The target was a bacterial transcriptional repressor protein: MGSPWGARVTLSVDSTPTFARRLKQARLHTGLSQKELGIRAGLDPHVASPRINQYERGKHEPKLETAERLAQALGIPAALLYTDDDLLAKLLLRWGSLSKQQKRELVKLIESTSEK

The starting binder was a nanobody (VHH): QVKLQESGGGLVQPGGSLRLSCASSVPILNNTRMGWYRQAPGKQRELVAGITGRGNTNYADSVKGRFTISRDDAKNTVFLQMNSLTTEDTAVYYCNARIYRLFDSDDYWGQGTQVTVSS

A model of the two together, with the target as the first chain:
């Protein structure tokens, strides 16, 4: 496990797989270790840490079923792990906390300003 | 804004002990990593010890077995117990808090406390 006090990293959108970047961001935000996250997501404890490390390094991306368990363990929508745009990711994270009226007004605003 | 206040530094003889404290103006949450760094004259600041909001610790090789990081959540305080001190431990010790927000992170630093190990 690397030091949690490593250098601040600004990720480029053209070099890091979206899943890997979002997984690490969400894990660090929760404070879970790679092992703790893997165990909560249902991975065998003996391989949890190295498997999460491979996901965060972009070496492998898990099947959707495992990705959903990772998202649940992290308390985020699974879609966030696949969303490269920061603004959309922020919207996804906050969507559930919006009132029905706020959601309706947001959609109305979007429809009034953009055409397909 | 997070404010950090170190205390407990001072002059100590080789082989002695000191306990540093870092009081945080905010609770230490799961997304918060607290750390102690040190900087000797003419050297780069280096990590000494860290503790995550969930209690996982790590140490620089040069201090393993001699230093222990711990926390008291009721007081929002992190401690560094330093035993078996040598002159090589002489430095200014800084408390750091790194907060991992979902889309960025912020670092906060204390003003530092001097530790001098001398006969």

Residues are numbered sequentially along each chain, without an antibody scheme. The site combined the target's N-terminal loop, the helix carrying L28 and H29, the turn at G31 and L32, and a helical surface around A89, K90 and L93. The binder's CDR3 reached across both helical surfaces and the loop, with CDR1 beside target H29 and CDR2 at the turn.

All structures and outcomes here were computed rather than measured, by comparing predicted interfaces. Each design was made from the best one so far, the baseline.

## Design 1: D106E, D107R

With D106E and D107R, predicted association was strongly disfavored relative to the baseline. No reliable pose emerged. Binder D107 had formed a salt bridge with target R8, which D106 only grazed, so the charge reversal probably replaced attraction with repulsion.

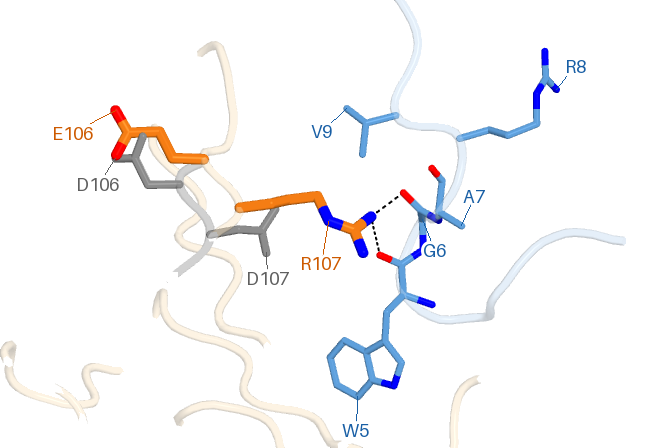
D107R and D106E near target A7, R8 and V9, with old side chains gray, new ones orange and target residues blue. Only one of the repeated predictions is pictured each time, with dashes for its possible hydrogen bonds; the description keeps to bonds found in a majority of the models.

## Design 2: N56L

The N56L variant was predicted to perform about as well as the baseline. In CDR2, asparagine had brushed target S33 and E36, and leucine rested against S33. This polar edge apparently offered little reward for hydrophobicity, and the mutation was dropped.

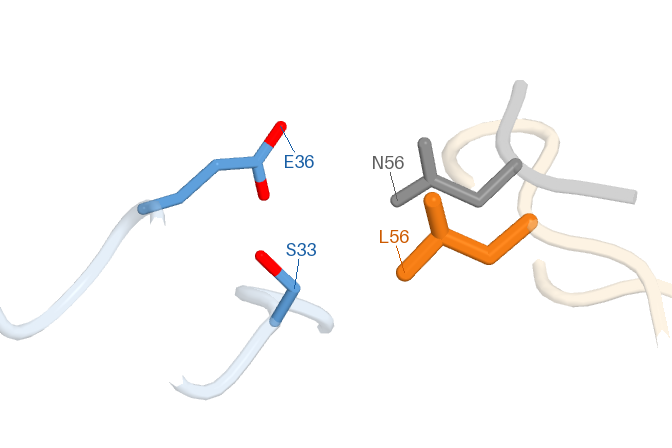
N56L beside target S33 and E36.

## Design 3: L102F

Following L102F, the complex showed improved predicted binding. Leucine had contacted target A26, H29 and L93; phenylalanine kept these and reached Q25 and L80, while binder F103 picked up L93. The broader ring probably filled this largely nonpolar space between helices better. This became the baseline.

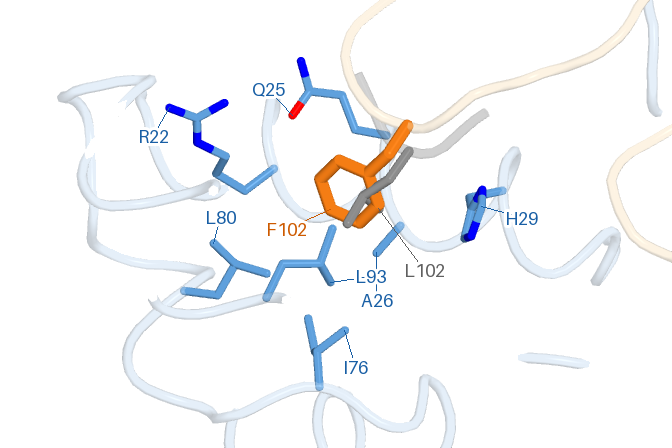
L102F among target Q25, A26, H29, L80 and L93.

## Design 4: N30S, R33H, S105F

Together, N30S, R33H and S105F were predicted to reduce affinity sharply. In CDR1, position 30 stayed peripheral, while H33 kept target W5, lost P4 and engaged L28. Binder F105 found no stable partner where serine had skimmed target V9 and L11. These modest changes do not explain so large a drop.

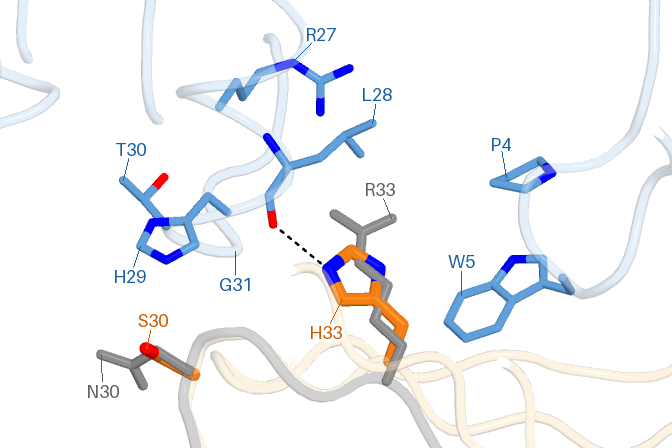
R33H and N30S near target P4, W5, L28 and H29.

## Design 5: T52L, R54P, F102V

For the binder carrying T52L, R54P and F102V, predicted association was far less favorable. It could not be placed reliably. Binder T52 had only grazed target G31, but proline could not supply R54's hydrogen bond to the target T30 backbone, and valine lacked F102's reach. Either loss might have mattered.

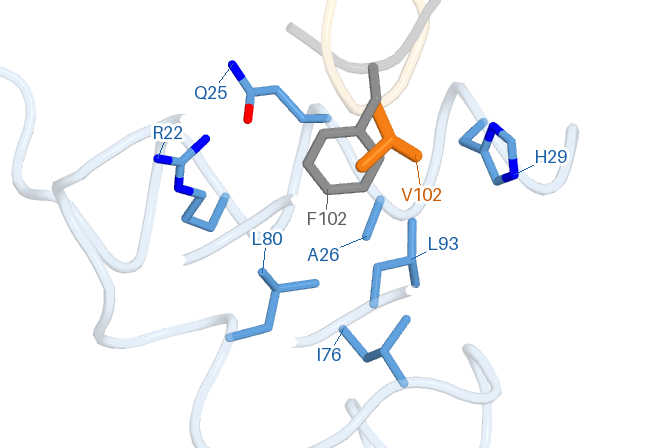
F102V near target Q25, A26, H29, L80 and L93.

## Design 6: Y100L, D104G

The Y100L, D104G variant was predicted to perform much worse than the baseline. Its position on the target was uncertain. Binder Y100 had lain against target L28, whereas D104 hardly met L11. Losing the ring may have cost packing, and glycine may have loosened CDR3.

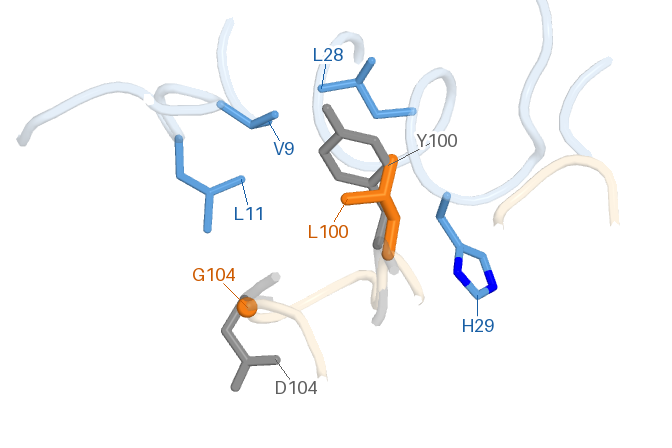
Y100L and D104G near target V9, L11, L28 and H29.

## Design 7: N31R, Y100H, R101K

Following N31R, Y100H and R101K, predicted binding was severely impaired, with no dependable pose. Binder N31 had rested on target H29, with R101 at its fringe. Histidine, smaller and more polar than tyrosine, perhaps suited target L28 poorly, though its effect was not isolated.

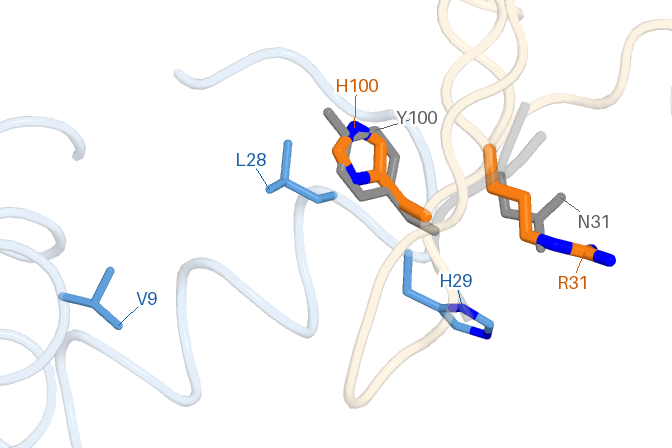
Y100H and N31R near target V9, L28 and H29.

## Design 8: T52W, S105W

T52W with S105W was predicted to be strongly affinity-reducing. No convincing complex formed in the model. The small original side chains had lightly touched the target, T52 at G31 and S105 at V9 and L11. One or both sites may have lacked room for tryptophan.

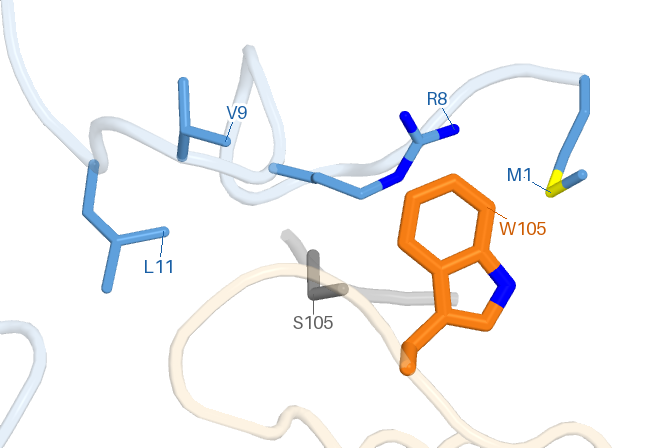
S105W near target R8, V9 and L11.

## Design 9: F102I, F103I

With F102I and F103I, predicted association fell far below the baseline. Binder I102 kept target H29 and L93 but lost Q25, A26 and L80, while I103 traded A89 for D86. A short, branched side chain at 102 seemed unable to span the helices.

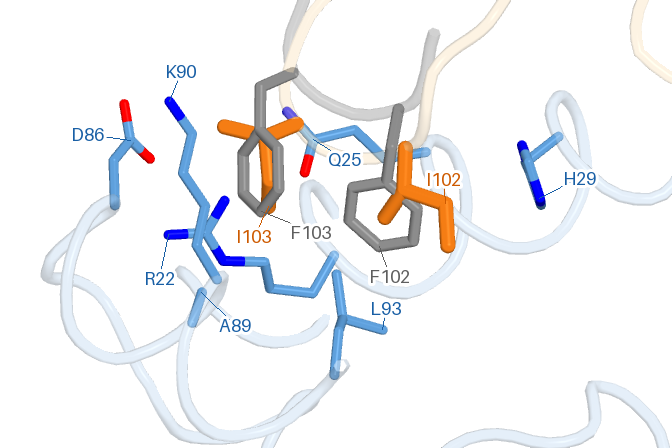
F102I and F103I near target Q25, H29, D86, K90 and L93.

## Design 10: G50H, F102K

The G50H, F102K variant was predicted to perform far worse, without a trustworthy pose. Lysine would bring a charge where the ring had met target A26, L80 and L93. Histidine also added bulk where binder G50 had lain near target W5, so either could have been responsible.

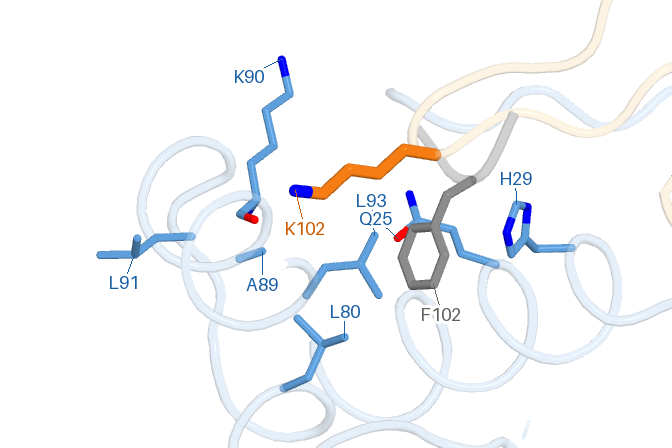
F102K laid onto the earlier design's pose, near target H29, L80, K90 and L93.

## Design 11: Y100K

Following Y100K, predicted binding was greatly weakened, and the pose became uncertain. This single mutation showed that position 100 mattered in its own right. Together with the leucine and histidine variants, it suggested that target L28 favored a broad, uncharged ring.

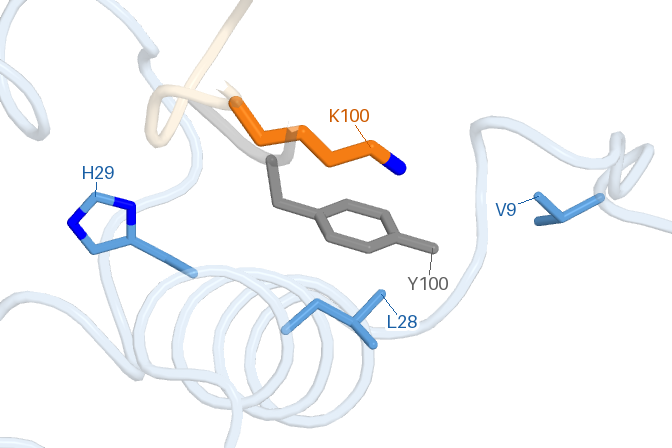
Y100K near target V9, L28 and H29.

## Design 12: F103T, S105A

F103T with S105A was predicted to enhance affinity. The pose shifted. Binder T103 gave up target A89 and L93, kept K90, gained Q25 and D86, and made a backbone-to-backbone hydrogen bond with L11. Binder A105 paired likewise with target V9 and packed against L11, both only grazed before.

Binder Y100 also reached target L11, while binder R33 and L47 left target W5. Smaller side chains plausibly let CDR3 lie along the target's loop like a paired strand. Both mutations entered the baseline.

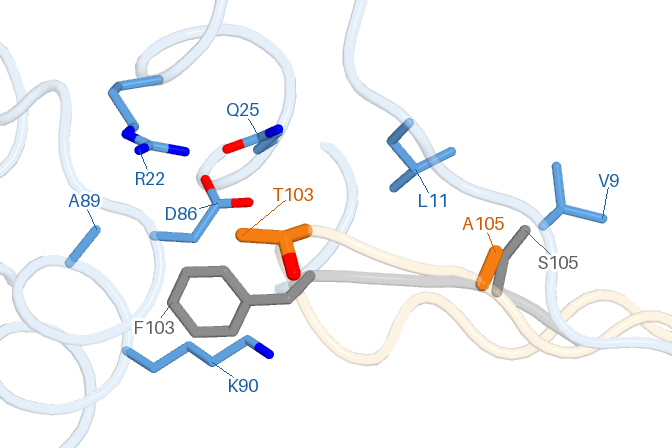
F103T and S105A near target V9, L11, Q25, D86 and K90.

## Design 13: R101A, D106Y, D107A

For R101A, D106Y and D107A together, predicted association was disfavored relative to the new baseline. Binder D106 had by now formed a salt bridge with target R8, which tyrosine replaced with packing. A107 retained its backbone bond to target A7, but the backbone bonds from 101 to target H29 and from T103 to target L11 disappeared. These losses perhaps outweighed a new salt bridge from binder D104 to target K90.

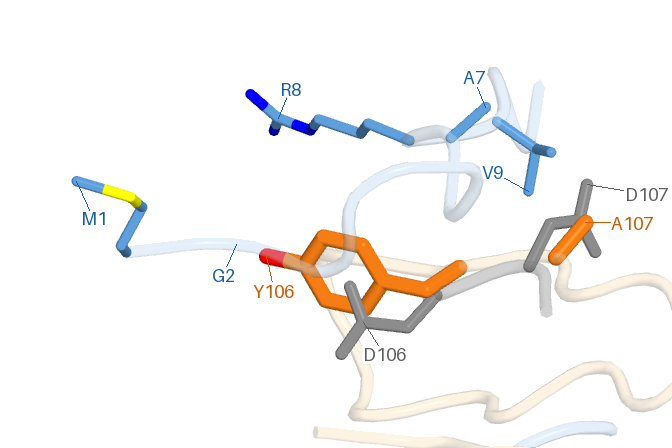
D107A and D106Y near target A7, R8 and V9.

## Design 14: N56L, D106Y

The N56L, D106Y variant was predicted to underperform the baseline. Binder L56 remained marginal at target S33 and E36, and Y106 again exchanged the R8 salt bridge for packing. The backbone bonds to target H29 and L11 went too, and new framework contacts with target M1 apparently did not compensate.

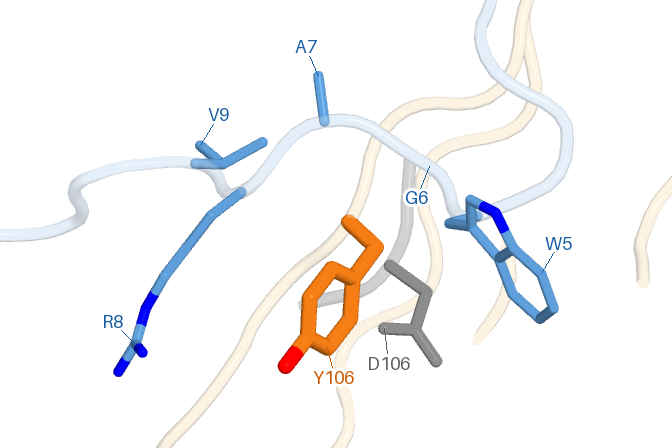
D106Y near target A7, R8 and V9.

## Design 15: R54L

Following R54L, the complex showed weaker predicted binding. Leucine still covered target G31 and L32 but lost the hydrogen bond to the T30 backbone, and binder R101 lost its bond to target H29. Arginine's hydrogen bonding seemed worth more than relief from the like charge of target R40.

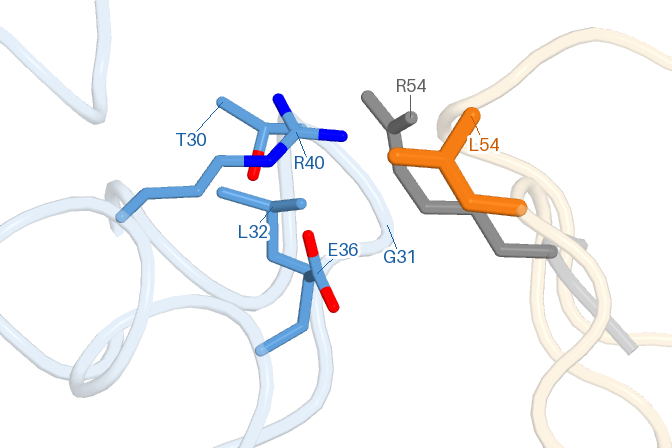
R54L near target T30, G31, L32 and R40.

## Design 16: N56L, D107A

N56L with D107A was predicted to lower affinity. Binder L56 scarcely reached target S33, and position 107 lost its backbone bond to target A7. Binder D104 also lost a hydrogen bond to target T10, and T103 left target Q25, suggesting a looser CDR3.

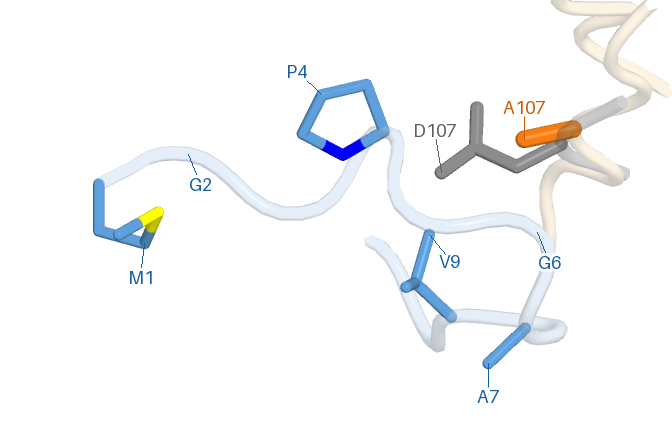
D107A near target G6, A7 and V9.

## Design 17: N56L, R101A, D107A

With N56L, R101A and D107A, predicted association was heavily disfavored. The pose moved, and although L56 met target S33, the binder lost hydrogen bonds to target A7, T10, H29 and T30. Only R101A distinguished this design from the previous one, so it appeared costly in this context.

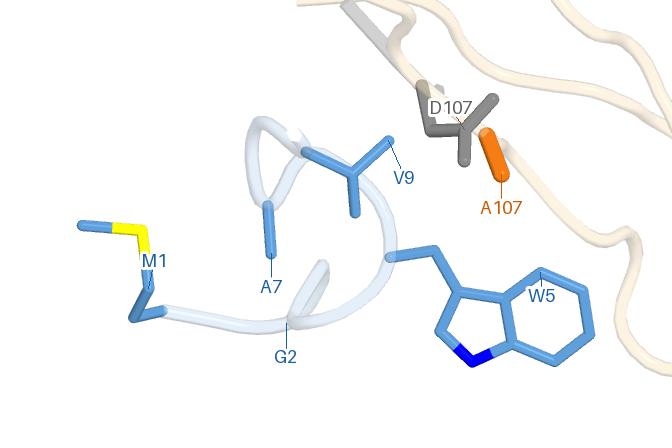
D107A near target W5, A7 and V9.

## Design 18: F102I

The F102I variant was predicted to perform far below the baseline. Isoleucine held target Q25 and L93 but lost A26, L80, A89 and K90. Binder Y100 and R101 also lost their backbone bonds to target H29, suggesting that the ring had braced the surrounding loop.

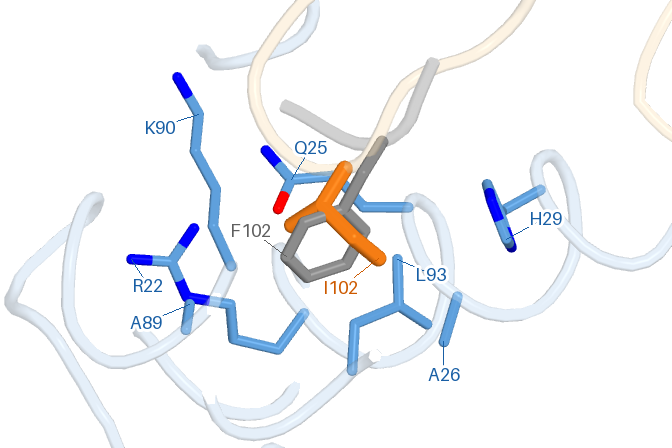
F102I near target Q25, A26, A89, K90 and L93.

## Design 19: T52N, R101A, D106Y

Following T52N, R101A and D106Y, predicted binding improved. Where threonine had only skimmed target G31, N52 hydrogen-bonded to its backbone. Binder A101 lost the bond to target H29, Y106 packed on target R8 in place of the salt bridge, and binder R98 gained target V9. Bonds to target T10 and L11 were lost.

Design 13 had shared R101A and D106Y, so gaining N52, keeping D107, or both probably made the difference. All three mutations were kept.

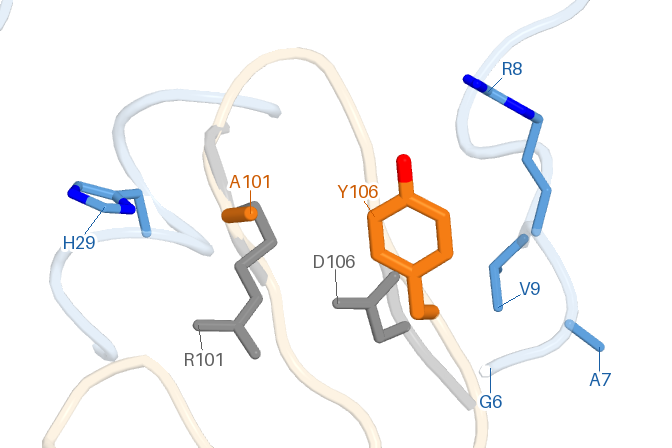
D106Y and R101A near target R8, V9 and H29.

## What the predictions favor

Design 19 was the best overall, with a confidently modelled interface and far better predicted binding than the start. It carried T52N, R101A, L102F, F103T, S105A and D106Y.

Its sequence was: QVKLQESGGGLVQPGGSLRLSCASSVPILNNTRMGWYRQAPGKQRELVAGINGRGNTNYADSVKGRFTISRDDAKNTVFLQMNSLTTEDTAVYYCNARIYAFTDAYDYWGQGTQVTVSS

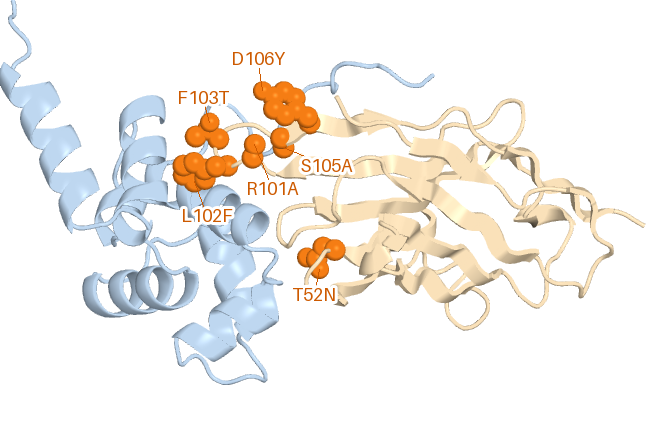
The whole final complex, with the target pale blue, the binder pale orange and side chains differing from the start as orange spheres.

The predictions favored aromatic anchors in CDR3: Y100 against target L11 and L28, and F102 between the helices bearing target A26 and L93. Next came small residues, T103 and A105 as a pair, with the backbone at 105 and 107 bonded to target V9 and A7. An acidic partner for target R8 recurred, finally binder D104. In CDR2, polar side chains suited the target's exposed backbone, with N52 and N56 bonding to G31 and R54 to T30.

The clearest things to avoid were lysine at 100, isoleucine at 102 and leucine at 54. Bulk at 52 or 105 and replacement of D107 also accompanied weaker predicted binding, though only in combinations. R101A and D106Y depended on their context and should not be assumed helpful alone.